Biochemist: A tryptophan stands out in this site, with glutamates and hydrophobic side chains nearby. The target is a DUF5615 domain-containing protein from Acidobacteriota.

Target sequence: MKIRFQADADLNQRIVRAVRRGQPAIDFQTADEAQIRTLNDPEVLATAAAEARIVVTHDRTTMPVHFATFIGRQNSPGVFVLSQFLPLKLATGELIMIWEASEAEEWTNILQFLPL

Starting minibinder, 65 residues: MEELKRLKKLLKILKSSKNYKEYKKKKAEVYGDEFFPFYPGRGHKSLLSLVERMIKILEEREKKQ

The predicted pose of the binder on its target:
Amino acid sequence: MKIRFQADADLNQRIVRAVRRGQPAIDFQTADEAQIRTLNDPEVLATAAAEARIVVTHDRTTMPVHFATFIGRQNSPGVFVLSQFLPLKLATGELIMIWEASEAEEWTNILQFLPL
Amino acid sequence: MEELKRLKKLLKILKSSKNYKEYKKKKAEVYGDEFFPFYPGRGHKSLLSLVERMIKILEEREKKQ
């Protein structure tokens, strides 16, 4: 099954738009579409898991801790933690390439810092 | 082209490393990457496989151009 993404509230919206433009087949849900802007990290993880979406976030501080707790109790589709300093073109390209080269099942209970 | 070049360098580091820890150490030495707290991503073998697949896709695209 191909990866489906969930943008966390703090993810740069230009990344979502660029990914969608570069590969229109990618299902990348915005924070607004999912109505998650008022949710905490455990709630974002639960919402994304219910829809089988990998969370994409810039949060390298609290999300990893909450993710570790979450996967102790239930499965997560995964989390990608993107550096805030990664140029837009590289962030976009790597997300598209990961989507093309892998399947959603490979990321279950994985938190991956990007770039690889 | 830039991503293909980066991934080929990454693959070289992965192949020269015996495990994930050695890979991360060598990667940090080459790229000066900030080392995040100890939540490992994919394992070494799994990451190597992924990078190989990514390179194959990019190389196939170059041949069609």

Structural biologist: The structures are computer models, and every effect on binding is predicted from them rather than measured.

Biochemist: How does Arg53Trp, in the binder's third helix, look for binding?

Structural biologist: Very poor; predicted binding deteriorates sharply. Arg53 forms a salt bridge with target Glu106 and a hydrogen bond to the Ala101 backbone, whereas tryptophan only grazes them. Binder Arg42 loses its own Glu106 bridge too, so the swap seems to unsettle a charged network.

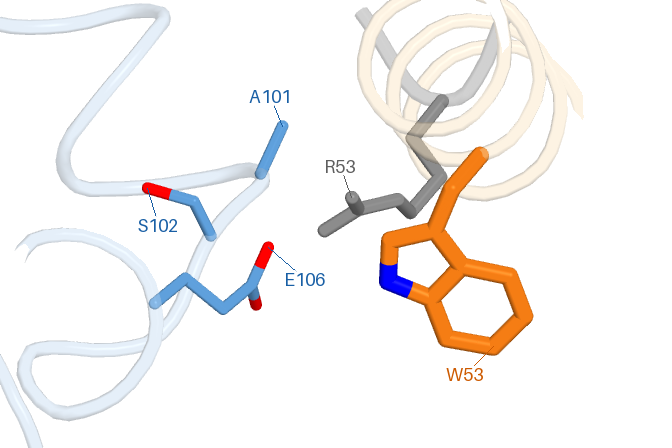
Arg53Trp near target Ala101 and Glu106, with the old side chain gray, the new one orange and target residues blue. In every panel, a dashed line is a polar contact in that particular model; a bond that most other predictions lack is treated as absent in the text.

Biochemist: Is Lys27Gln with Leu58Met an improvement on the parent?

Structural biologist: No, they are predicted to be roughly equal. In the second helix, Lys27 hydrogen-bonds to the backbone of target Pro115 and Leu116; glutamine keeps the Leu116 bond. In the third, methionine rests against target Met97, as leucine does.

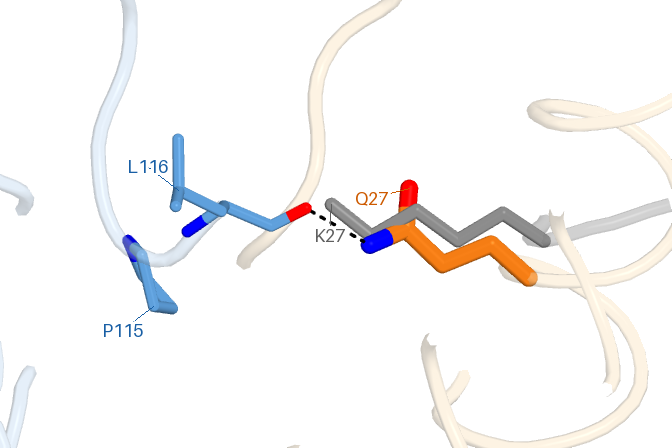
Lys27Gln beside target Pro115 and Leu116.

Biochemist: Does Arg6Phe, in the first helix, compromise binding?

Structural biologist: Yes, according to the prediction. Arginine's salt bridge with target Glu94 disappears, and the ring finds no lasting partner. A rigid aromatic may suit this spot poorly.

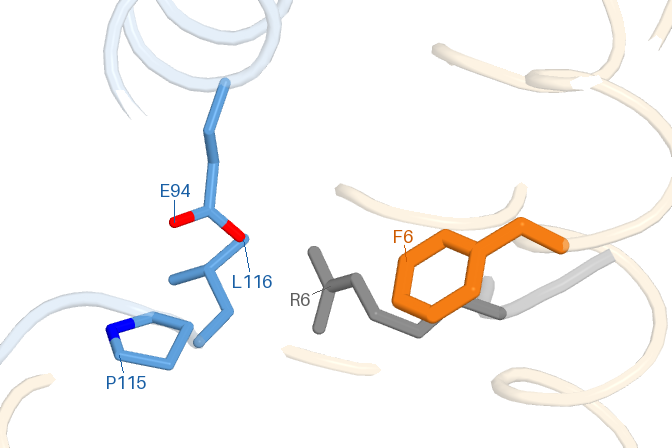
Arg6Phe near target Glu94, Pro115 and Leu116.

Biochemist: How would binding shift with Arg6Met and Phe36Met?

Structural biologist: It is not expected to shift. Met6 trades the Glu94 bridge for contact with target Leu90, so that bridge looks dispensable. Loop residue 36 goes from no stable contact to brushing target Arg60.

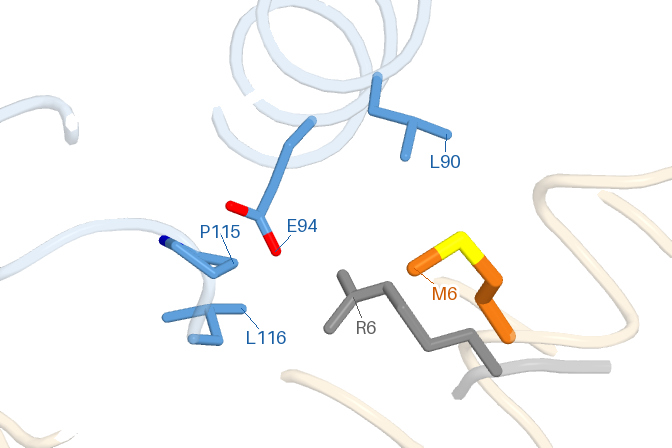
Arg6Met near target Leu90 and Glu94.

Biochemist: How does Lys27Leu look?

Structural biologist: Unremarkable, with predicted binding unchanged. Leucine cannot make lysine's hydrogen bonds to target Pro115 and Leu116, and hardly reaches them. New packing, including binder Tyr23 against Leu116, may compensate.

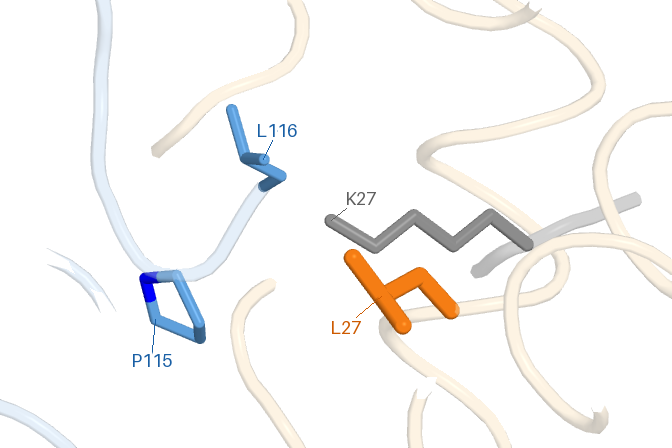
Lys27Leu beside target Pro115 and Leu116.

Biochemist: Does Glu3Ala with Arg6Lys improve on the parent?

Structural biologist: No, the models put them about level. In the first helix, alanine gives up Glu3's contact with target Gly93, while lysine drops the Glu94 bridge and just skims Leu90. Position 6 apparently accepts flexible chains more readily than a ring.

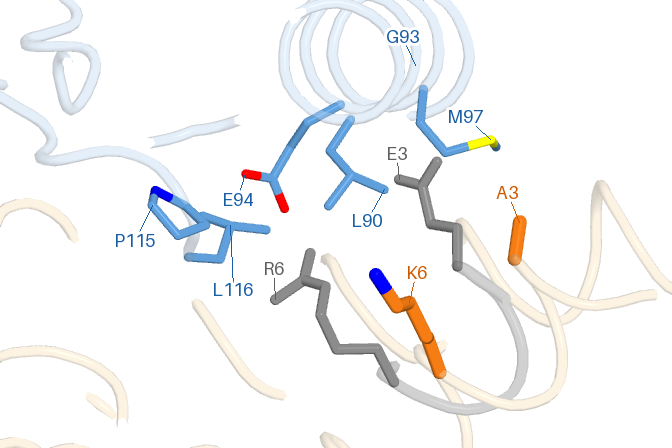
Glu3Ala and Arg6Lys near target Leu90, Gly93 and Glu94.

Biochemist: Does Arg61Lys compromise binding?

Structural biologist: No, it is predicted to match the parent. Late in the third helix, either positive side chain forms a salt bridge with target Glu100.

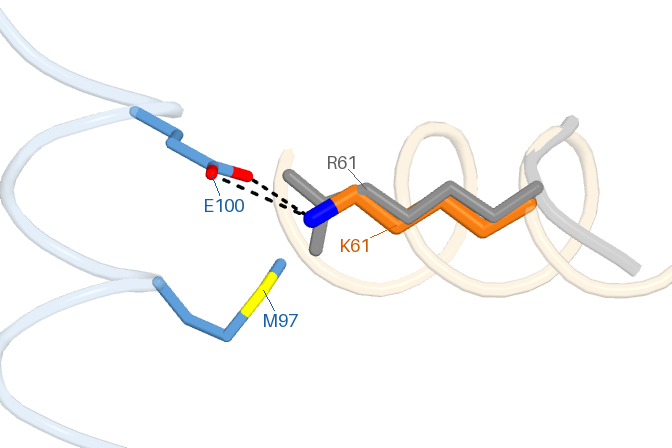
Arg61Lys near target Met97 and Glu100.

Biochemist: What shift would Phe36Ile bring?

Structural biologist: Probably none, the models say. Neither side chain holds on to the target from this loop position. Elsewhere, binder Phe38 meets target Val65, and binder Lys27 loses its Pro115 bond.

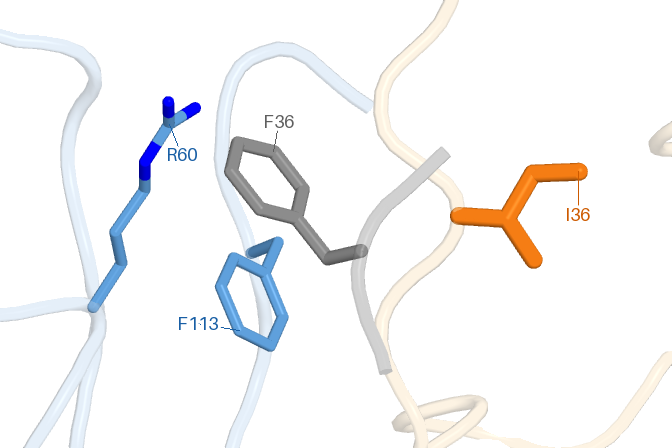
Phe36Ile near target Arg60 and Phe113.

Biochemist: How does Tyr39Phe look?

Structural biologist: Neutral, with computed binding unchanged. This loop tyrosine lies against target Phe67 and Leu111; phenylalanine keeps both and adds Pro64 and Ala68. The hydroxyl seems unnecessary on this hydrophobic patch.

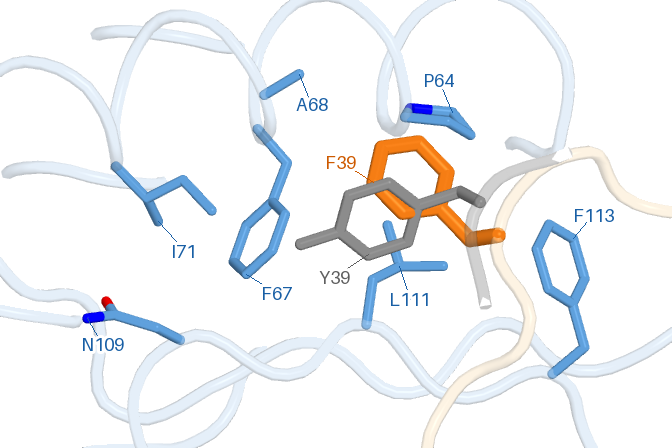
Tyr39Phe among target Pro64, Phe67, Ala68 and Leu111.

Biochemist: Is Glu3Gln an improvement?

Structural biologist: Yes, a predicted improvement, and it becomes the parent. Glutamate simply rests on target Gly93; glutamine also hydrogen-bonds to its backbone and reaches Met97. The amide can donate to a carbonyl, and removing negative charge near target Glu94 may help too.

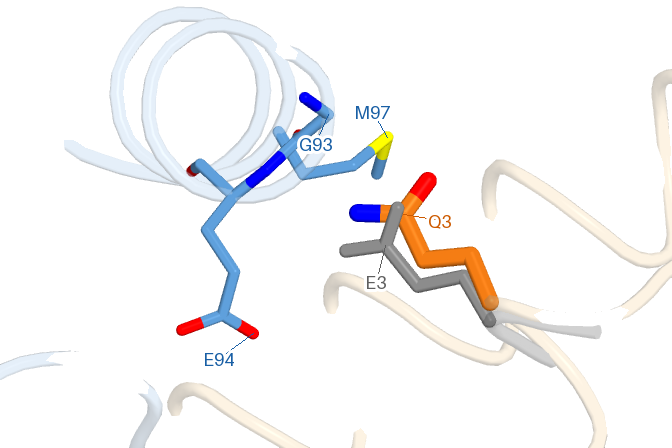
Glu3Gln near target Gly93, Glu94 and Met97.

Biochemist: Does Leu50Ile compromise this new parent?

Structural biologist: Yes, predicted binding is weaker. Leu50, in the third helix, sits against target Ala101 and Trp107. Isoleucine keeps Trp107 but exchanges Ala101 for Ser102, and binder Arg42 loses its Glu106 bridge. Branching closer to the backbone probably alters the fit.

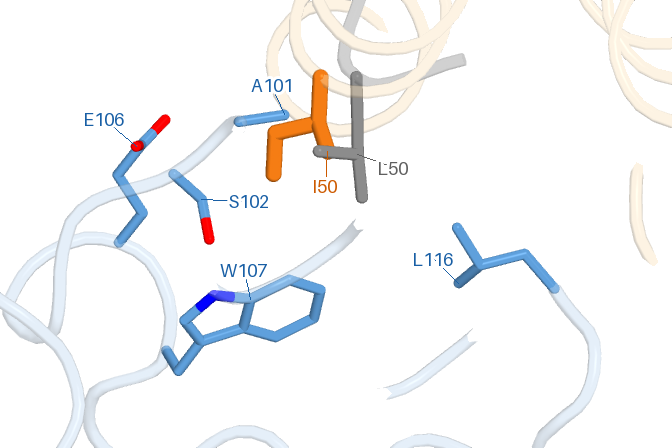
Leu50Ile near target Ala101, Ser102 and Trp107.

Biochemist: How would binding shift with Leu7Gln and Met54Gly?

Structural biologist: It is predicted to strengthen, so both join Gln3 in the parent. In the first helix, Leu7 only grazes target Glu94, while glutamine hydrogen-bonds to it and contacts Met97. In the third, glycine gives up methionine's packing against target Met97, Ile98 and Leu116, but binder Leu50 now reaches Leu116. Less bulk may let the helix settle, though this mutant cannot separate the swaps.

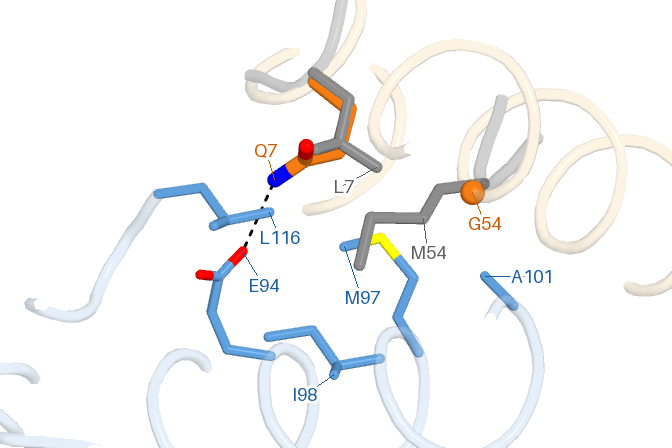
Leu7Gln and Met54Gly near target Glu94, Met97, Ile98 and Leu116.

Biochemist: How does Pro40Phe look?

Structural biologist: Unremarkable; modelled binding stays level. The loop proline merely brushes target Gln112. Phenylalanine lies against Phe67, Ala68 and Ile71, and the loop makes backbone hydrogen bonds with Leu111. Binder Leu47 loses target Leu116, but the contacts don't fully explain the lack of gain.

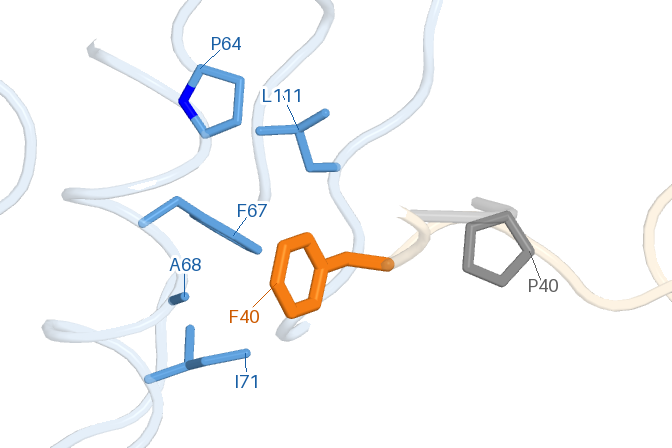
Pro40Phe near target Phe67, Ala68, Ile71 and Leu111, with the old binder laid onto the new pose.

Biochemist: Is His44Gln with Leu50Ile an improvement?

Structural biologist: No, a large step backward in the prediction. Neither residue at position 44, in the third helix, makes lasting target contact. Ile50 keeps target Trp107 but loses Ala101 and Leu116. Binder Arg42 loses its Glu106 bridge and its backbone bond to Gln112, and binder Gln7 lets go of Glu94.

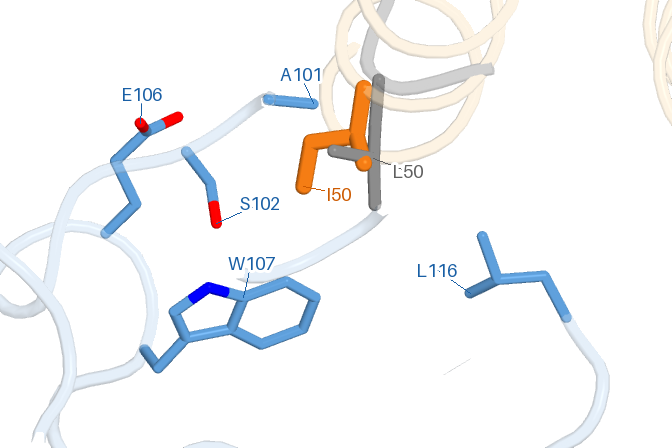
Leu50Ile near target Ala101, Trp107 and Leu116.

Biochemist: Does Tyr31Phe with Arg61Lys compromise binding?

Structural biologist: No, it is expected to match the parent. Position 31, in the second helix, has no stable target contact either way, and lysine preserves the bridge to target Glu100.

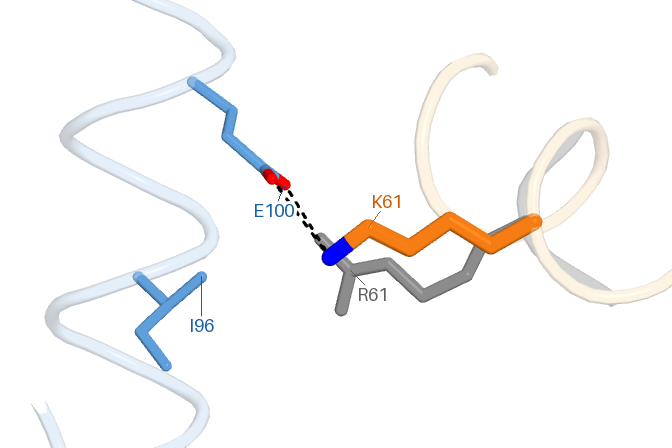
Arg61Lys near target Ile96 and Glu100.

Biochemist: How would binding shift if the current parent took on Leu50Ile alone?

Structural biologist: It would likely weaken, by the models. Isoleucine again keeps only target Trp107, and binder Arg42 and Gln7 lose the same interactions. So this swap is harmful by itself; His44Gln may deepen the loss, for reasons the contacts don't show.

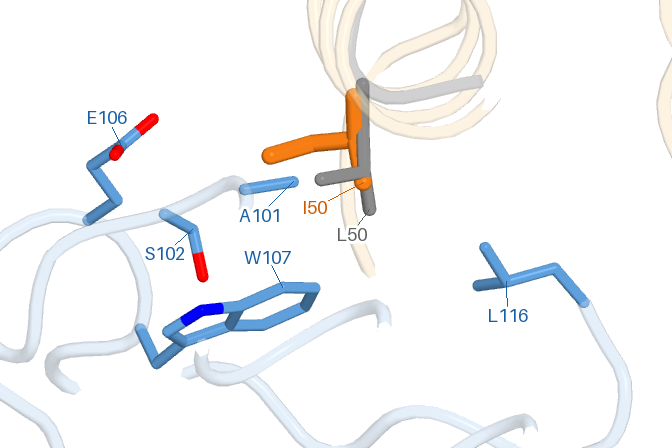
Leu50Ile alone, near target Ala101, Trp107 and Leu116.

Biochemist: How does Gln7Leu with Arg61Lys look?

Structural biologist: About even in predicted binding. Leucine loses the hydrogen bond to target Glu94 but still contacts Met97, and lysine keeps the Glu100 bridge. Since Arg61Lys was neutral alone, Gln7 seems optional, which points to Gly54 as the likelier source of the earlier gain.

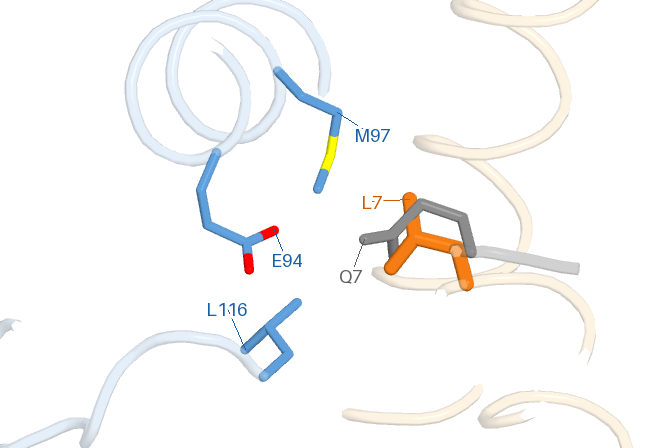
Gln7Leu near target Glu94 and Met97.

Biochemist: Which design comes out best overall?

Structural biologist: The one carrying Glu3Gln, Leu7Gln and Met54Gly. It is predicted to bind better than the starting design, with a confidently modelled interface.

Its sequence: MEQLKRQKKLLKILKSSKNYKEYKKKKAEVYGDEFFPFYPGRGHKSLLSLVERGIKILEEREKKQ

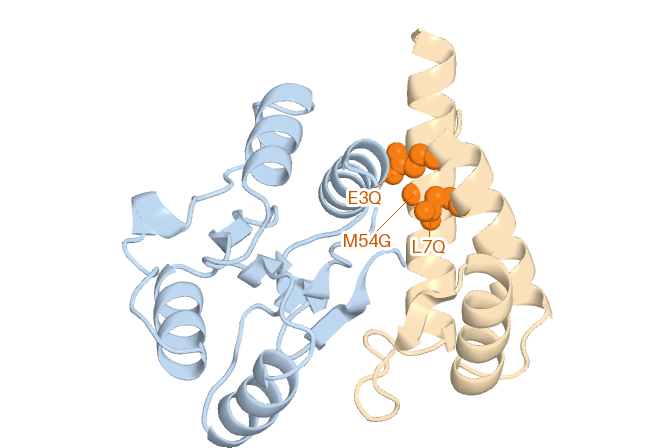
The whole final complex, with the target pale blue, the binder pale orange and side chains that differ from the start as orange spheres.

Biochemist: What does this target want from a binder?

Structural biologist: The predictions favor a hydrophobic center flanked by positive charges. Binder Leu50 fits against target Ala101, Trp107 and Leu116, while binder Arg42 and Arg53 pair with Glu106. Position 61 takes arginine or lysine opposite target Glu100, and position 39 takes tyrosine or phenylalanine against Phe67 and Leu111.

They also favor glutamine at 3 for the target's Gly93 backbone, and probably glycine at 54, with glutamine or leucine at 7. Positions 27, 31 and 36 tolerate the swaps tried. They disfavor isoleucine at 50, tryptophan at 53 and phenylalanine at 6. Every mutant that loses the bridge from binder Arg42 to target Glu106 is predicted to bind worse, so that pairing looks worth protecting.